The surface of human SEC14-like protein 2 covered by this nanobody lay on the GOLD domain and consisted mostly of loops, with a few helix and strand residues. The structures and outcomes described here reflected a computational model's view of the interface, not laboratory measurements.

Target sequence: KQQYEHSVQISRGSSHQVEYEILFPGCVLRWQFMSDGADVGFGIFLKTKMGERQRAGEMTEVLPNQRYNSHLVPEDGTLTCSDPGIYVLRFDNTYSFIHAKKVNFTVEV

Starting nanobody: DVQLVESGGGLVQPGGSLRLSCAASGFTFSSYVMGWFRQAPGKEREFIGAISGSGGSTWYAYSEKGRFTISRDNSKNTLYLQMNSLRPEDTAVYYCAAQNDRSPGGYYEDYWGQGTLVTVSS

Co-folded model of the target and the binder:
């Protein structure tokens, strides 16, 4: 049984973004996530502006957004961050009309 | 062989109206929730709204503020989007989609059309 540090409920038609500041080039982001009962989209972006939440299309794509069957097999991965900045892990449920998604995840910097 | 084919897009002046259609084939239309999405150049795909299989329930993205109406005719296997009071920011490729609320064995069935372009410009 895997334990995750964070849990989020993402409404149908919505997304959830979490920001992590990377201070030095070469830092490694590590993530793991699992969704309950259904797939979820996931991608990693680098903010282009300071301050408020940016939409995914306004940010630099670092890990392309894809749908993952994380309800069948937990997803994990690493990213070596080439640039310092604010990296945004985005859990995407914008394609769903029907289901909210529950995502359990852990991120290490 | 599942197909969703959007039509009715085109050029329209600000303040104008358009009605988009989505013809469906290859699946039991009334068993699927149908929805509309759009994608403007350089932006993410954006949810517009959806309608239940029976047509009894509709729901919309908050940003639409009542300008758009979704309907369906299950006898013709067709989904509609009525767009009124169009603005330049509504310029996008509009997609219809079908989703089934089931995941036995852990997979979804969803289908997407190829899109129809709507341009709102003076």
């Amino acid at each position: 049984k895997q334990q995750y540090e964070h849990s989020v409920q993402i409404s149908r038609g919505s997304s959830h973004q979490v920001e992590y500041e990377i201070l030095f080039p070469g830092c490694v982001l590590r993530w793991q996530f699992m969704s309950d009962g259904a797939d979820v989209g996931f991608g990693i972006f680098l903010k282009t502006k300071m301050g408020e939440r940016q939409r995914a299309g306004e940010m630099t794509e670092v890990l392309p957004n894809q749908r993952y069957n994380s309800h069948l097999v937990p997803e994990d991965g690493t990213l070596t961050c080439s640039d310092p900045g604010i990296y945004v892990l985005r859990f995407d449920n914008t394609y769903s009309f029907i289901h909210a998604k529950k995502v359990n995840f852990t991120v290490e910097v | 062989d599942v197909q969703l084919v959007e039509s009715g897009g085109g050029l329209v002046q600000p303040g104008g109206s358009l009605r988009l259609s989505c013809a469906a084939s290859g699946f039991t239309f009334s068993s699927y929730v149908m929805g509309w999405f759009r994608q403007a150049p350089g932006k993410e795909r954006e949810f517009i709204g959806a309608i239940s299989g029976s047509g009894g329930s509709t729901w919309y993205a908050y940003s639409e503020k009542g300008r758009f109406t979704i309907s369906r005719d299950n006898s013709k296997n067709t989904l509609y989007l009525q767009m009124n009071s169009l603005r330049p920011e509504d310029t996008a490729v509009y997609y219809c989609a079908a989703q089934n609320d089931r995941s036995p064995g852990g997979y979804y069935e969803d289908y997407w059309g190829q899109g129809t372009l709507v341009t709102v410009s003076s």

Residues were numbered sequentially along each chain, not by an antibody scheme. Each candidate was made from, and compared with, the best design so far, termed the parent.

The first candidate combined Val33→Ser in CDR1 with Gly106→Tyr and Tyr107→Arg in CDR3. The starting nanobody could not be placed reliably, leaving its contacts unknown. Together, the substitutions helped predicted binding, and all were kept. Ser33 lay against target Phe97 and Ile98, while Tyr106 and Arg107 grazed target His71 and Asn69, respectively. A smaller residue at 33 may have made room for the target's ring, but no substitution was isolated.

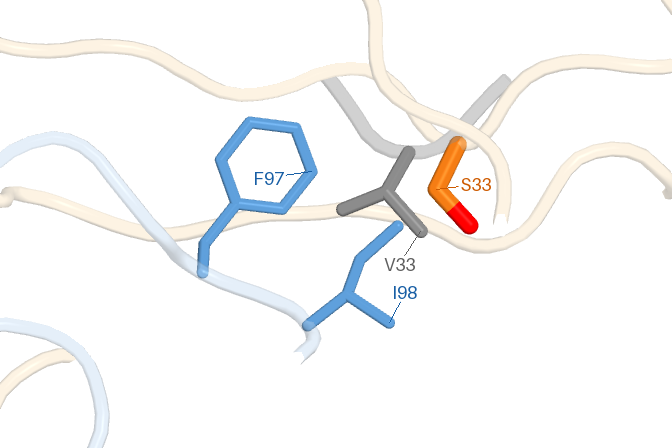
Val33→Ser beside target Phe97 and Ile98, with the old side chain gray, the new one orange and target residues blue. These views use one predicted model apiece and draw its polar contacts as dashes; the text follows the consensus of the predictions, so the two can differ.

Asp110→Glu lengthened a CDR3 side chain that formed a salt bridge with target Arg67. This candidate was predicted to bind about as well as the parent, which was retained. The bridge persisted. New CDR3 hydrogen bonds to target Arg67, Asn69 and His99 were perhaps offset by the loss of one between framework Glu44 and the target Ala56 backbone.

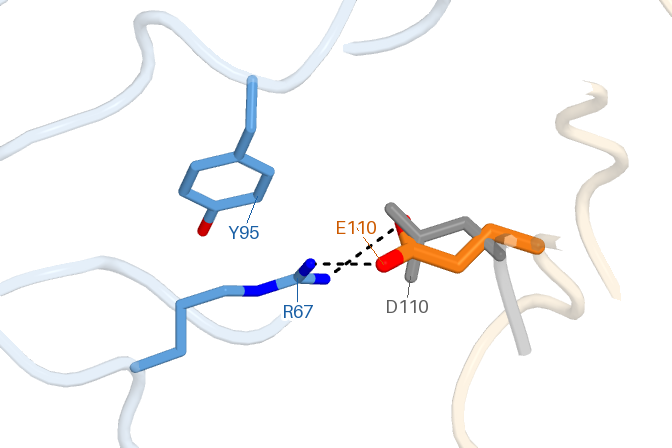
Asp110→Glu with target Arg67 and Tyr95.

Ser33→Arg replaced the serine resting on target Phe97 and Ile98. Following this substitution, predicted binding was greatly reduced. No reliable pose emerged, plausibly because a long, charged side chain could not fit against these hydrophobic residues.

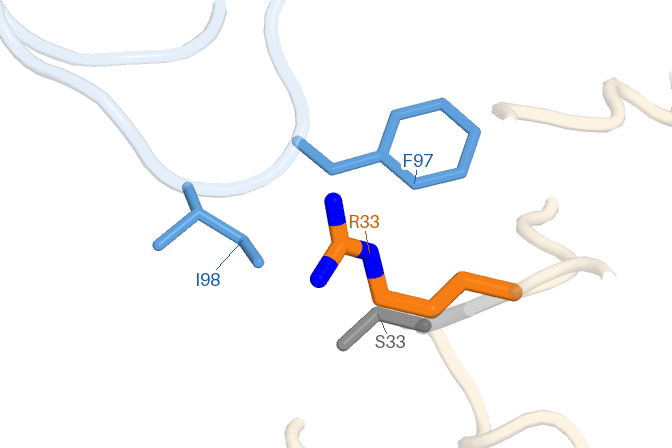
Ser33→Arg with target Phe97 and Ile98.

Ala97→Leu enlarged a residue at the base of CDR3 that only brushed target Phe97. It weakened the modelled association, and the binder's placement became uncertain. The space beside the ring may have been too small for leucine.

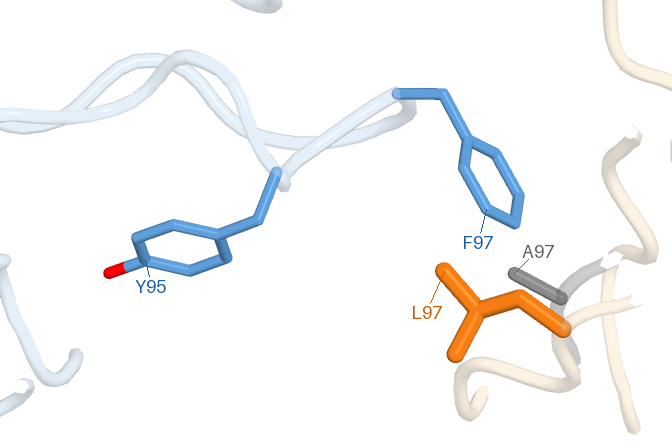
Ala97→Leu with target Tyr95 and Phe97.

Ser33→Thr and Tyr106→Arg altered the contact with target Phe97 and Ile98 and the marginal one with target His71. The pair hurt predicted binding and left no dependable pose. Threonine's extra methyl group or arginine's charge could have been responsible.

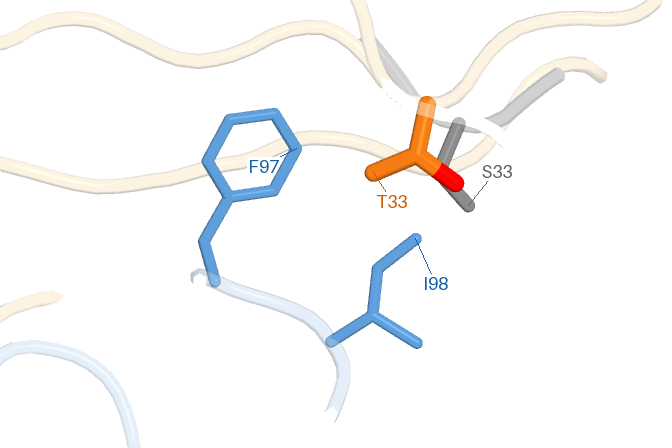
Ser33→Thr with target Phe97 and Ile98.

Tyr106→Trp enlarged the aromatic residue skimming target His71. The candidate was expected to bind much like the parent and was not adopted. Its pose was unresolved, so contacts could not explain the result.

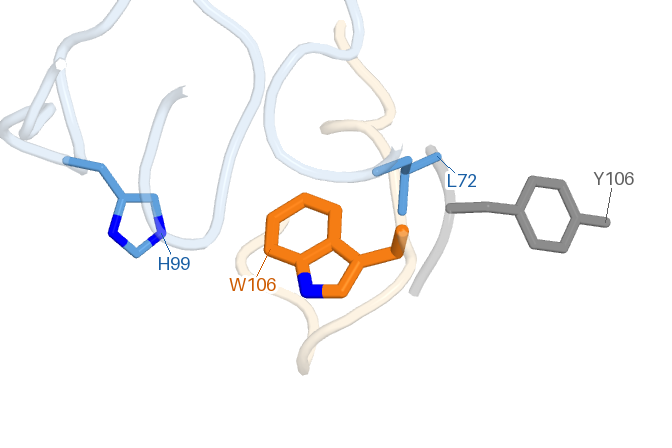
Tyr106→Trp with target Leu72 and His99.

Met34→Trp in CDR1 came with Asp101→Tyr and Arg107→Phe in CDR3. Asp101 had rested against target Ile98, while Met34 and Arg107 had grazed target Phe97 and Asn69, respectively. After these substitutions, computed binding was reduced, and no trustworthy pose remained. Added aromatic bulk or lost charges may have mattered, but the effects could not be separated.

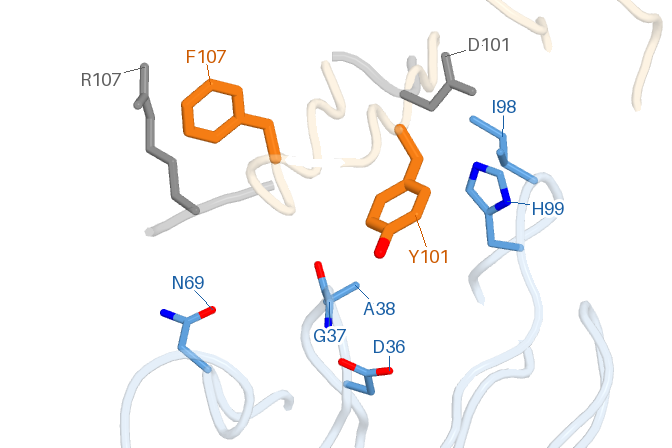
Asp101→Tyr and Arg107→Phe with target residues including Ala38, Asn69, Ile98 and His99.

Tyr106→Asn put a small amide in place of the ring that scarcely reached target His71. It strengthened the predicted association, and this candidate became the parent. Asn106 hydrogen-bonded to target Asn69. Neighboring Arg107 gained packing against target Arg67 and backbone-mediated hydrogen bonds to both Arg67 and Asn69, although binder Tyr108 lost contact with target Ala38 and His99. The compact amide apparently let CDR3 settle against this polar patch.

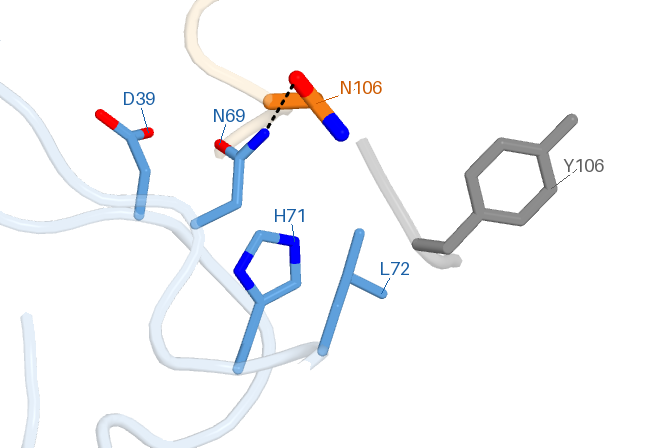
Tyr106→Asn with target Asp39, Asn69, His71 and Leu72, the old binder superimposed on the new pose.

Ser33→Thr was then evaluated alone, adding a methyl group where serine met target Phe97 and Ile98. It hurt predicted binding severely, and the binder could no longer be placed with confidence. Even a small branch seemed to crowd this site.

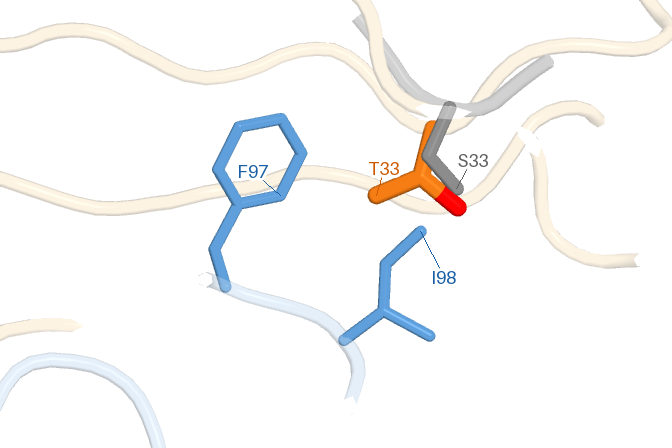
Ser33→Thr beside target Phe97 and Ile98.

Asp110→Glu revisited the salt bridge to target Arg67, now with Asn106 in the binder. By prediction, this candidate probably bound worse than the parent. The bridge held, but binder Glu44 lost hydrogen bonds to the backbone of target Ala56 and Gly57, and binder Arg45 approached the like-charged Arg67. These changes may have outweighed new CDR3 contacts with target Gly37 and Ile98.

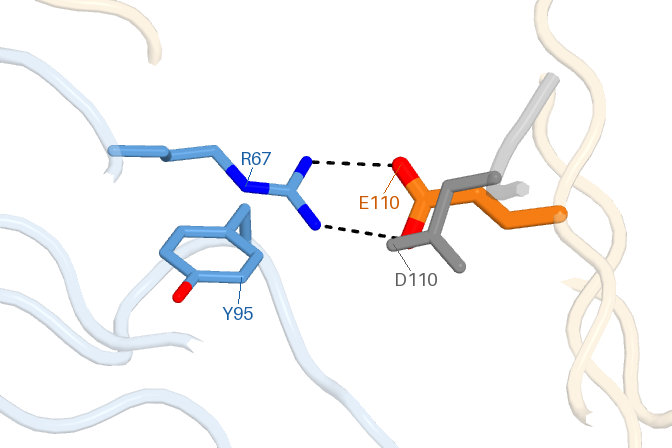
Asp110→Glu beside target Arg67 and Tyr95.

Ala50→Tyr in CDR2 was paired with Asn106→Tyr. The alanine had lain against target Phe97, and the asparagine had hydrogen-bonded to target Asn69. Following these substitutions, modelled binding fell sharply, with no credible pose. Restoring Tyr106 undid an earlier gain, and Tyr50 may also have obstructed the target's ring.

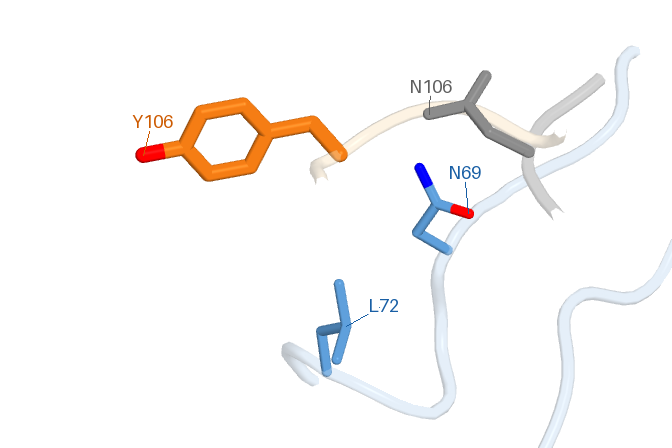
Asn106→Tyr with target Asn69 and Leu72, the old binder superimposed on the new pose.

Arg107→His replaced a residue that contacted target Asp39 and Arg67 and hydrogen-bonded to the latter's backbone and to target Asn69. It left the predicted association essentially unaltered, and the parent stood. His107 still touched Arg67 and bonded to Asn69 through its own backbone, although binder Asn106 lost its hydrogen bond. A contact made by the main chain could explain this tolerance.

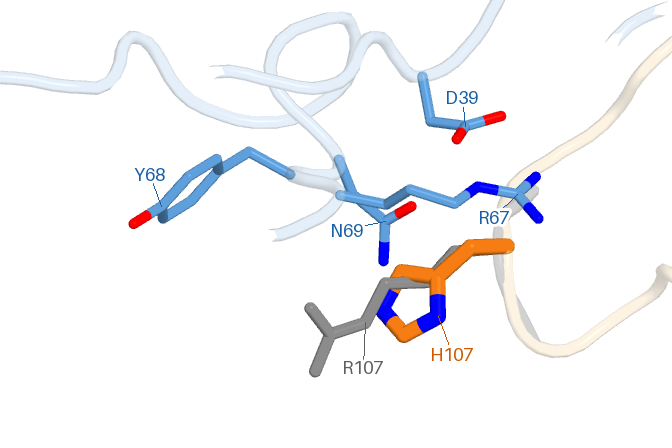
Arg107→His with target Asp39, Arg67, Tyr68 and Asn69.

Pro104→Arg and Asp110→Glu changed a CDR3 proline lying against target Ala38 and His99 and the aspartate paired with target Arg67. The combination helped predicted binding, and both substitutions were carried forward. Arg104 made no lasting target contact, and Glu110 kept the bridge. Binder Phe47, Trp59 and Asp101 gained contacts with target Gly13, Ile98 and His99, respectively, while Ser33 lost target Ile98 and Asn106 lost its bond to target Asn69. Removing proline's constraint may have let the loop reseat, but neither substitution was tested alone on this parent.

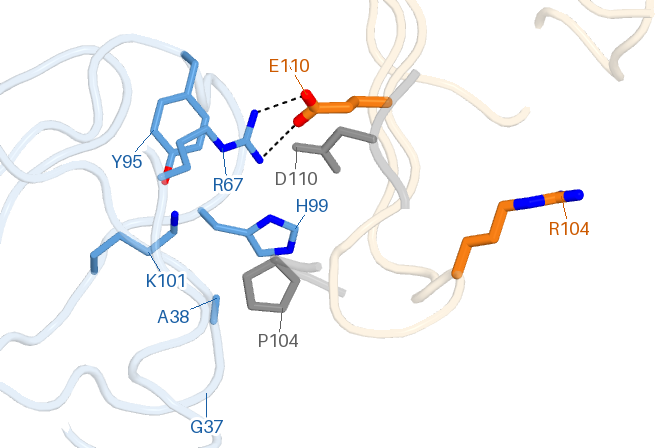
Pro104→Arg and Asp110→Glu with target residues including Ala38, Arg67, Tyr95 and His99.

Ser33→Thr was applied to the new parent, whose serine leaned on target Phe97 alone. The candidate was predicted to bind worse. Thr33 also reached target Ile98, and binder Glu46 gained a salt bridge to target Arg55. However, binder Trp59 lost its packing against Ile98 and its hydrogen bond to the Phe97 backbone, suggesting that the methyl group displaced more valuable interactions.

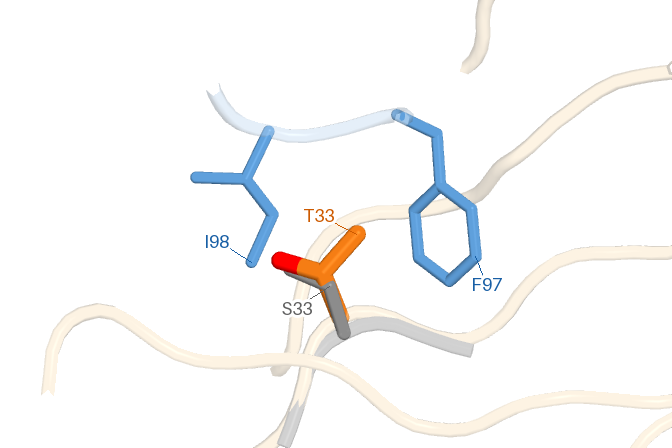
Ser33→Thr near target Phe97 and Ile98.

Ala97→Val introduced branching where alanine lightly touched target Phe97. Following this substitution, predicted binding was much reduced. Val97 packed against the ring and binder Gln99 met target Ser96, but binder Phe47, Trp59 and Asn106 lost contacts with target Gly13, Ile98 and His71, respectively. The added bulk probably shifted the binder out of its seat.

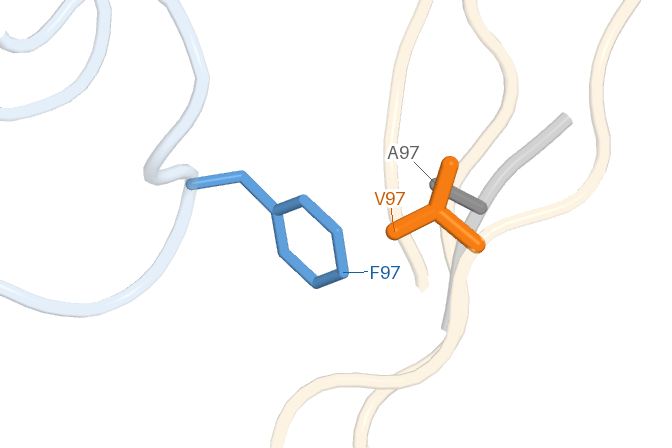
Ala97→Val with target Phe97.

Ser33→Ile, Met34→Tyr and Asp101→Tyr were made together. Ser33 had rested on target Phe97, Met34 had grazed it, and Asp101 had hydrogen-bonded to target His99. The set greatly weakened the computed association, and no reliable pose was found. Crowding at 33 would fit the threonine and arginine results, although either tyrosine could have contributed.

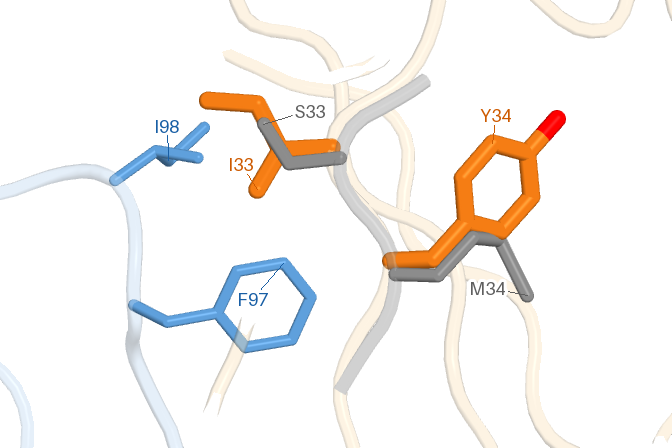
Ser33→Ile and Met34→Tyr with target Phe97 and Ile98.

The best design overall carried Val33→Ser, Pro104→Arg, Gly106→Asn, Tyr107→Arg and Asp110→Glu. It was predicted to bind far better than the starting nanobody, with moderate confidence in its interface.

Final sequence: DVQLVESGGGLVQPGGSLRLSCAASGFTFSSYSMGWFRQAPGKEREFIGAISGSGGSTWYAYSEKGRFTISRDNSKNTLYLQMNSLRPEDTAVYYCAAQNDRSRGNRYEEYWGQGTLVTVSS

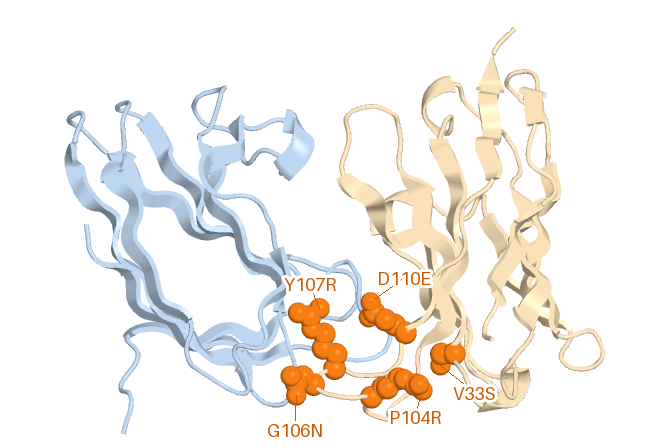
The final complex, with the target pale blue, the binder pale orange and side chains differing from the start as orange spheres.

Overall, the predictions favored a binder that surrounded target Phe97 while leaving it room. Aromatic Phe37, Phe47 and Trp59 and small Ser33 and Ala50 lined this site on the binder, and Trp59 and Gln99 hydrogen-bonded to the target loop's backbone. On the polar patch, the predictions favored compact Asn106 over tyrosine, accepted arginine or histidine at 107, and retained an acidic residue at 110 opposite target Arg67, with no consistent preference for its length. Binder Glu44 paired with target Arg90, and binder Asp101 and Tyr108 engaged target His99. The main thing to avoid was added bulk around target Phe97: every candidate that enlarged binder Ser33, Ala50 or Ala97 was predicted to bind worse, even when the larger side chain gained contacts.